# Designing a minibinder for a chelicerate CUB domain-containing protein

The target is a CUB domain-containing protein from Chelicerata.

Target sequence: MCILADCRCVTFDETFGKEYGVFTSPNYPVPYEENIECVLFRFVGTTDQIVRISFEEFDVQRSNLECVYGDYVKLFLHLDGEESVNSRSPYNSILCGKIGDIEMTHYSSGHALIFEFHSDWRQGNNSGFRGTYRFLSKS

Starting binder sequence: QDPAKEDLSGMSQEQRMEFLLDQWLETGDDALLRRLKREAGKAHKQGNNEPIARFDKVFARKYAAYKKRLAAQ

All structures and binding effects described here come from computation, and none has been measured in the laboratory.

## Helices 2 and 3 of the binder

What does Asp56Glu do in helix 3? Predicted binding is essentially unchanged. Like aspartate, glutamate hydrogen-bonds to target Tyr69 and forms a salt bridge with target Arg122. Its added reach to target Leu65 brings no clear benefit, so the starting sequence remains the working design.

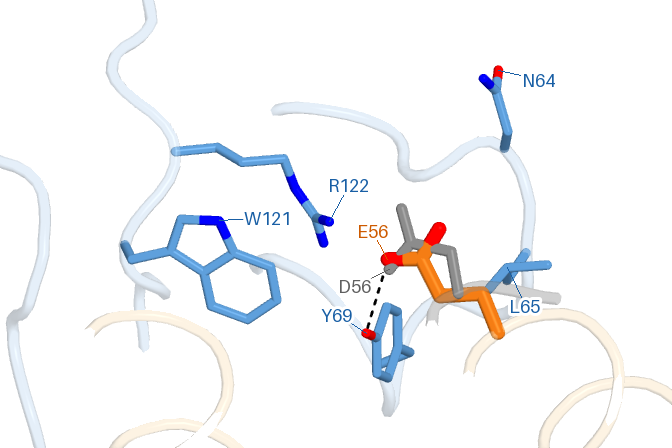
Asp56Glu near target Leu65, Tyr69 and Arg122, with the old side chain gray, the new one orange and target residues blue. In every panel, a dashed line is a polar contact in that particular model; only those that persist from model to model count as bonds in the text.

How do Asp30Ser, Arg38Asn and Tyr63Asn fare together? They are predicted to weaken binding greatly. The neutral replacements at 30 and 38 give up salt bridges to target Lys74 and Glu37, while Asn63 loses most of tyrosine's contact with target Glu66 and Val68. Any of these losses could contribute.

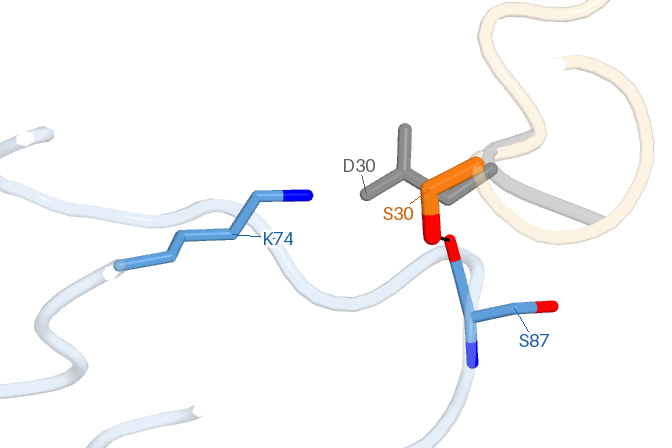
Asp30Ser with target Lys74 and Ser87.

Does Ile52Val matter? It leaves predicted binding about the same. Both branched, hydrophobic side chains rest against target Trp121, so one carbon fewer seems tolerable. The working design keeps isoleucine.

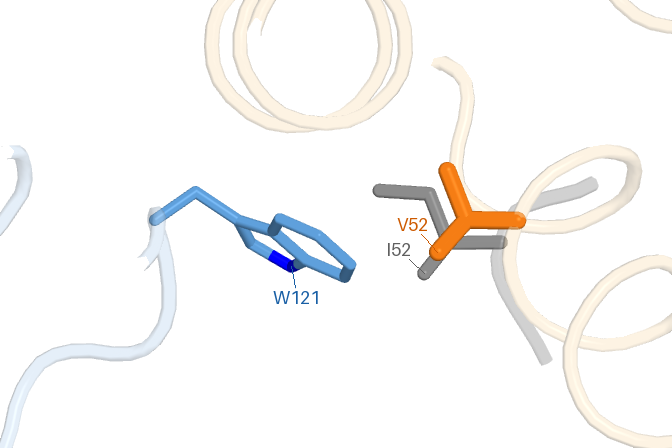
Ile52Val beside target Trp121.

What about Ala31Gln, Arg38Leu and Lys67Gln? This mutant is expected to hurt binding. Gln31 gains a hydrogen bond to target Ser87, but the other substitutions remove positive charges that paired with target Glu37 and Glu66. Those losses may outweigh the gain.

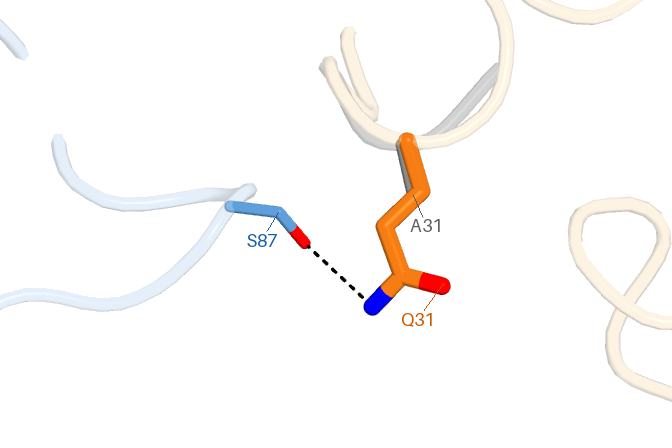
Ala31Gln beside target Ser87.

What follows from Phe55Ile in helix 3? The modelled interface improves, and this becomes the working design. The phenylalanine ring lay against target Tyr69, which isoleucine only grazes. Meanwhile, binder Leu33 reaches Tyr69 and binder Arg34 meets target His118, although some other contacts lapse. The smaller residue may let helix 2 settle more favorably.

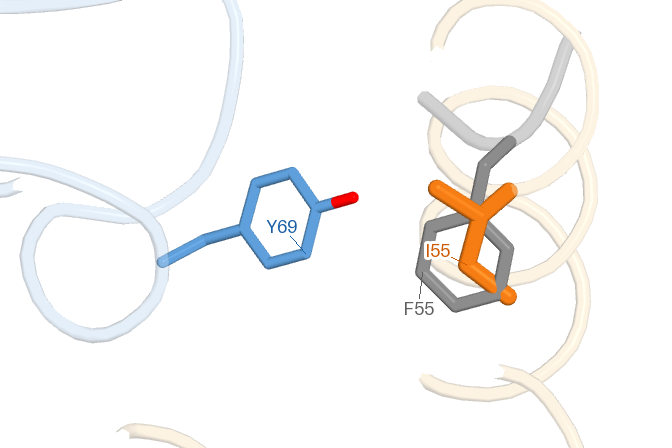
Phe55Ile beside target Tyr69.

## Helix 1 and the loop that follows it

What is the effect of Leu25Asn in helix 1? It is predicted to impair binding. Neither residue keeps contact with the target, yet binder Trp24 loses target Val68 and binder Lys67 loses its salt bridge to target Glu66. Asparagine is polar and less suited to helices, so it may unsettle the binder's own structure.

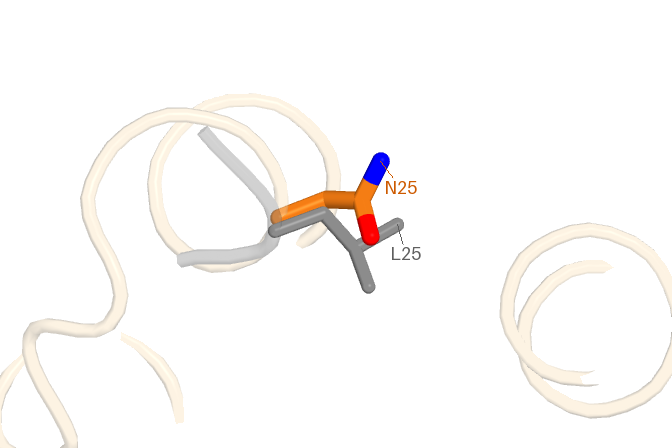
Leu25Asn, with no target residue close enough to be drawn.

And Ala31Met, Arg38Gln and Ala40His, on the neighboring helix? Predicted binding is reduced. Met31 leans on target Ser87 and His40 hydrogen-bonds to target Tyr69, but the salt bridge from position 38 to target Glu37 disappears. So do the contacts that binder Leu33 and Arg34 gained with Phe55Ile. The larger side chains apparently fail to compensate.

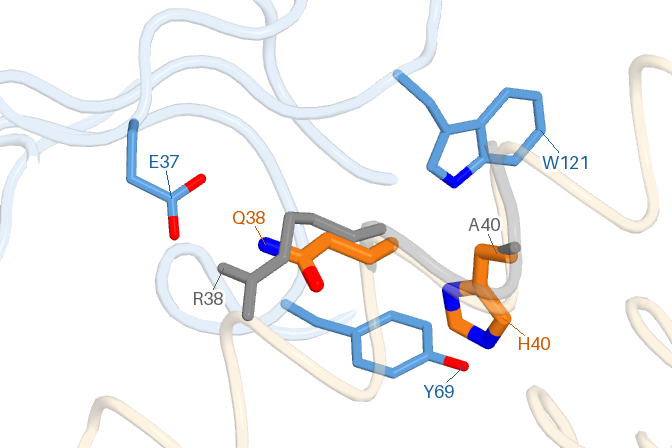
Ala40His and Arg38Gln with target Glu37, Tyr69 and Trp121.

Where do Pro3Lys, Asp29Tyr and Tyr63Phe lead? The modelled interface deteriorates sharply. Position 3 stays away from the target, and Phe63 retains contact with target Glu66 while reaching target Val68. In the loop, Tyr29 still touches target Arg88 but loses aspartate's salt bridge to it and the hydrogen bond to target Ser87. The backbone hydrogen bond between binder Asp30 and Ser87 also goes, making this loop a plausible, though unisolated, cause.

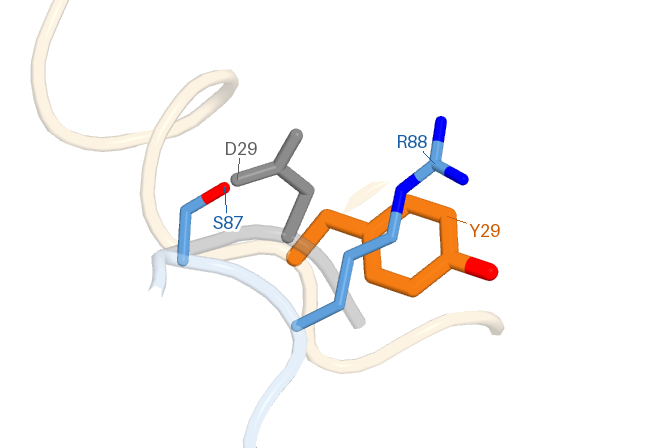
Asp29Tyr with target Ser87 and Arg88.

## The face of helix 2

What happens with Ala31Tyr, Leu33Ile and Gly41Pro? They are expected to hurt binding badly. Tyr31 hydrogen-bonds to the backbone of target Ala5, and Pro41 meets target Trp121. However, Ile33 lacks leucine's hydrophobic contacts with target Val68 and Tyr69. Proline also cannot donate a backbone hydrogen bond and may distort the helix.

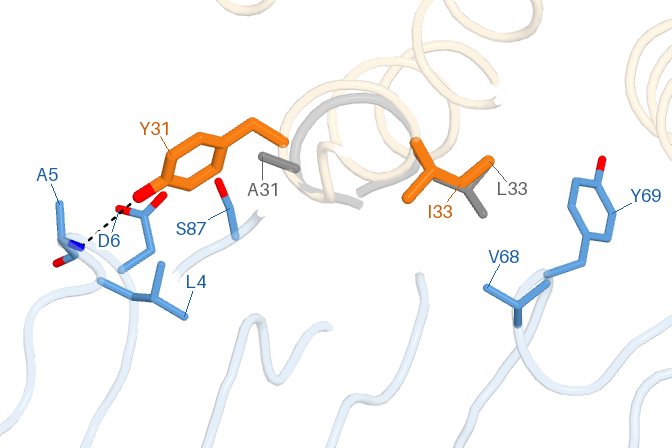
Ala31Tyr and Leu33Ile with target Ala5, Val68, Tyr69 and Ser87.

What do Arg34Ala, Arg38Glu and Ala40Phe do? Predicted binding falls steeply, and the binder can no longer be placed reliably. In the working design, the arginines pair with target Glu37, and Arg34 also with target Glu116. Removing one charge and reversing the other probably suits this acidic patch poorly, while Phe40 might crowd target Trp121.

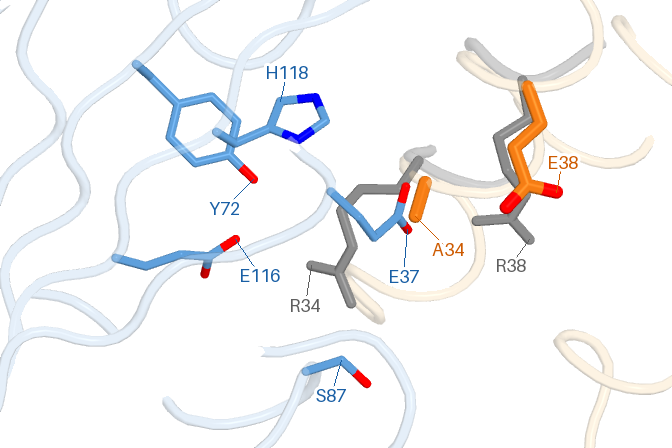
Arg34Ala and Arg38Glu, laid onto the earlier design's pose, near target Glu37, Glu116 and His118.

How about Asp30Ser, Ala31Arg and Arg34Lys? This mutant is predicted to strengthen binding and becomes the working design. Ser30 gives up the salt bridge to target Lys74 but adds a hydrogen bond to the backbone of target Ser87, a residue Arg31 now hydrogen-bonds to as well. Lys34 keeps the salt bridge to target Glu116, trades the one to target Glu37 for a hydrogen bond to its backbone, and avoids arginine's close approach to the positive Lys74. Credit belongs to the set, though Ser30, also present in an earlier unfavorable mutant, is evidently tolerable here.

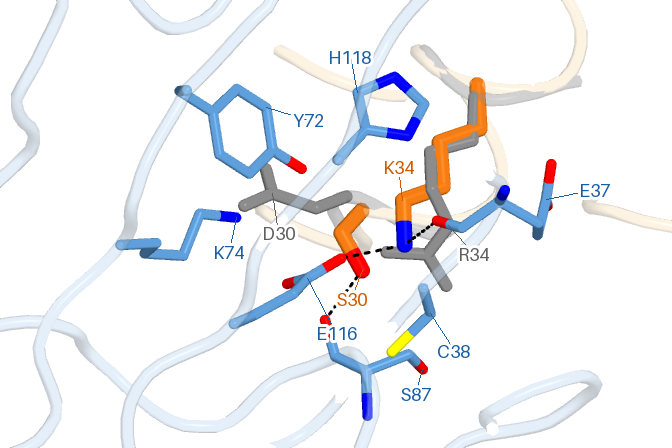
Arg34Lys and Asp30Ser with target Glu37, Lys74, Ser87 and Glu116.

What comes of Trp24Leu, Asp29Leu and Lys37Trp? Predicted binding is greatly reduced, with no trustworthy bound arrangement. Previously, Trp24 covered target Val68, Asp29 paired with target Arg88, and Lys37 hydrogen-bonded to target His118 and the backbones of Val68 and Gly70. A rigid tryptophan is unlikely to reproduce lysine's network, but all three substitutions are suspects.

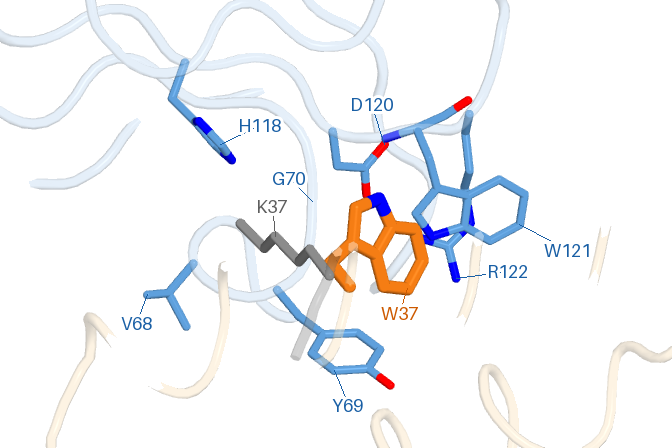
Lys37Trp, laid onto the earlier design's pose, among target Val68, Gly70, His118 and Asp120.

## The three helices and the surface around target Tyr69

What do Met17Ala, Phe19Trp and Leu25Asn do in helix 1? They are predicted to impair binding severely. None of these positions holds a lasting target contact, and the small shifts elsewhere do not explain the drop. Disturbed packing within the binder is possible, especially as Leu25Asn was unfavorable alone.

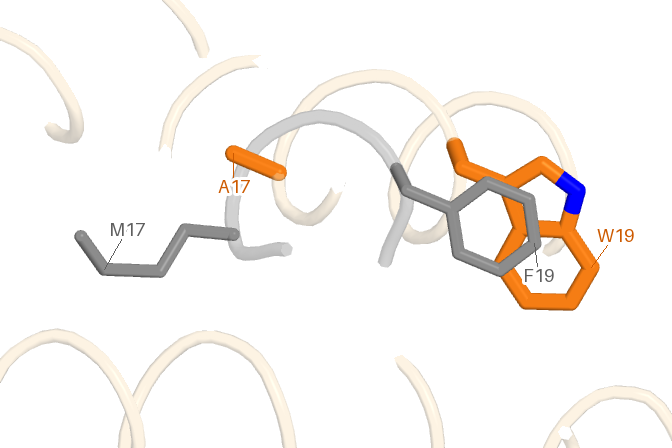
Met17Ala and Phe19Trp, with no target residue close enough to be drawn.

How do Ala40Met, Ile55Thr and Phe59Tyr compare with the working design? The modelled interface deteriorates. Met40 adds contact with target Tyr69, and Tyr59 reaches target Leu65 and hydrogen-bonds to target Glu66. Thr55, like isoleucine, only brushes Tyr69. Binder Arg31 now lies near the similarly charged target Arg88, a possible cost, but the contacts offer no clear explanation.

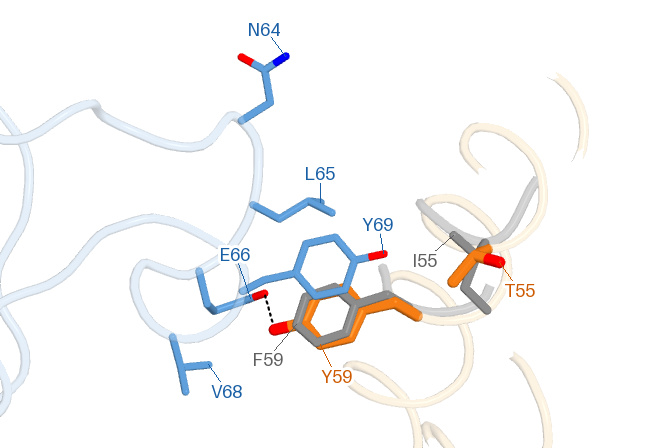
Phe59Tyr and Ile55Thr with target Leu65, Glu66 and Tyr69.

What does Lys37Glu do by itself? It is predicted to weaken binding greatly. Glutamate retains hydrogen bonds to target Gly70 and His118, but loses the one to the target Val68 backbone and the contact with target Tyr69. It also puts a negative charge beside target Asp120, and binder Asp56 loses its salt bridge to target Arg122. This site appears to favor a positive hydrogen-bond donor.

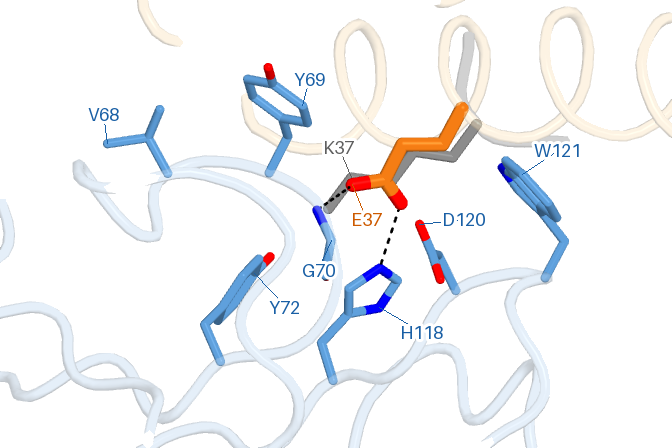
Lys37Glu with target Val68, Tyr69, Gly70, His118 and Asp120.

What about Ala40Leu, Phe59Leu and Lys67Arg? These are expected to hurt considerably, and no dependable complex emerges. Ala40 sat against target Trp121, Phe59 against target Glu66 and Tyr69, and Lys67 paired with Glu66. Arginine preserves the charge, so added bulk at 40 or the missing ring at 59 seems the likelier cause.

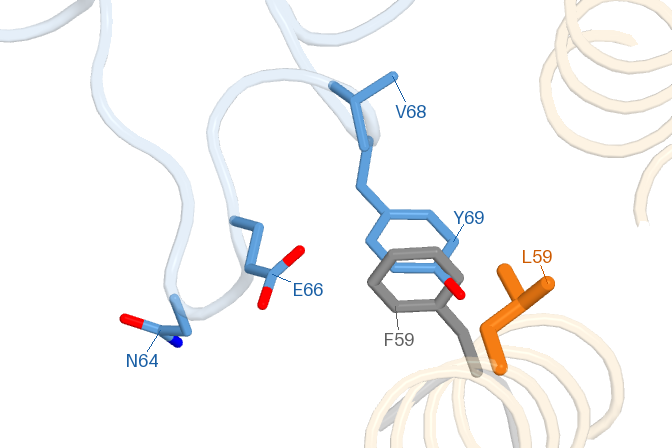
Phe59Leu near target Glu66, Val68 and Tyr69.

How do Trp24Ile, Leu33His and Ile52Leu fare? Predicted binding drops sharply, and the binder's position becomes uncertain. Trp24 and Leu33 shared target Val68, with Leu33 also meeting target Tyr69. A smaller residue and a more polar one may cover that hydrophobic patch poorly. Leu52 could also fit differently against target Trp121.

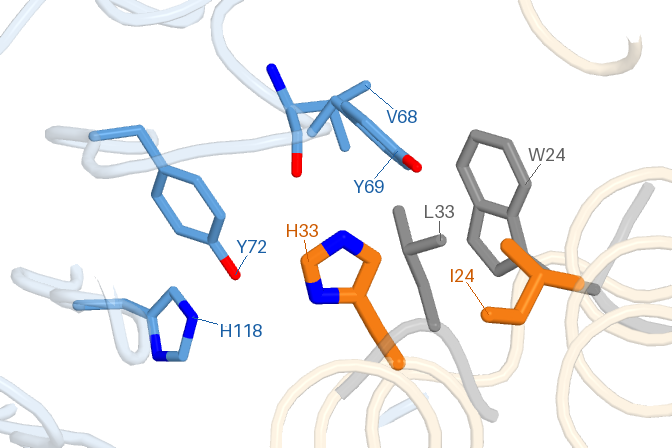
Leu33His and Trp24Ile, laid onto the earlier design's pose, near target Val68 and Tyr69.

What results from Trp24Ile, Asp29Glu and Gly41Leu? The mutant is predicted to impair binding greatly, again without a reliable placement. It removes the ring that lay against target Val68, lengthens the acid that paired with target Arg88, and adds bulk near target Trp121. Their separate effects are unknown.

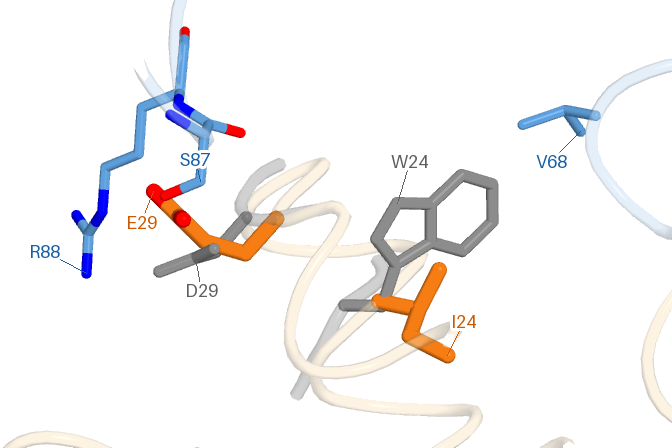
Asp29Glu and Trp24Ile, laid onto the earlier design's pose, with target Val68, Ser87 and Arg88.

## What this target wants from a binder

The best design carries Asp30Ser, Ala31Arg, Arg34Lys and Phe55Ile. Its modelled interface is confident, and its predicted binding is far better than that of the starting sequence.

Final binder sequence: QDPAKEDLSGMSQEQRMEFLLDQWLETGDSRLLKRLKREAGKAHKQGNNEPIARIDKVFARKYAAYKKRLAAQ

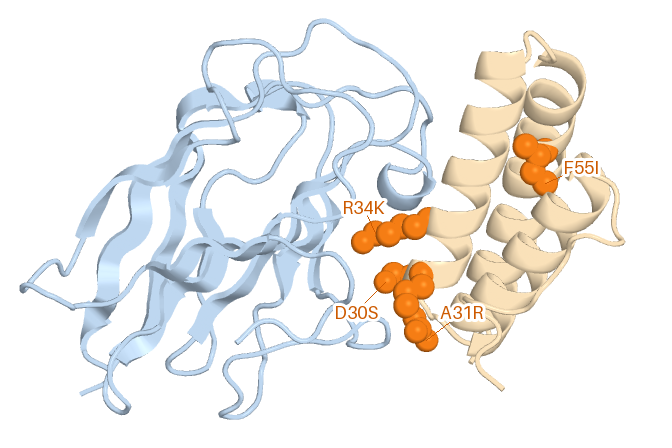
The final complex, with the target pale blue, the binder pale orange and side chains that differ from the start as orange spheres.

The predictions favor hydrophobic cover for target Val68 and Tyr69, supplied by binder Trp24, Leu33 and Phe59, with isoleucine rather than phenylalanine at 55. Target Trp121 is met by binder Ala40, His44 and either isoleucine or valine at 52.

Around these contacts, the predictions favor matched charges. Binder Lys37 has the most direct support, donating hydrogen bonds beside target Asp120. Binder Lys34, Arg38 and Lys67 pair with target Glu116, Glu37 and Glu66, respectively. Binder Asp29 pairs with target Arg88, and either acid at 56 with target Arg122. Binder Ser30 and Arg31, favorable together with Lys34, hydrogen-bond to target Ser87.

The clearest things to avoid are glutamate at binder position 37 and asparagine at 25, each unfavorable alone. Every mutant that replaces Trp24, Asp29, Leu33, Arg38, Phe59, Tyr63 or Lys67, or enlarges Ala40 or Gly41, is also predicted to weaken binding, although those substitutions always come in combination and their individual costs remain uncertain.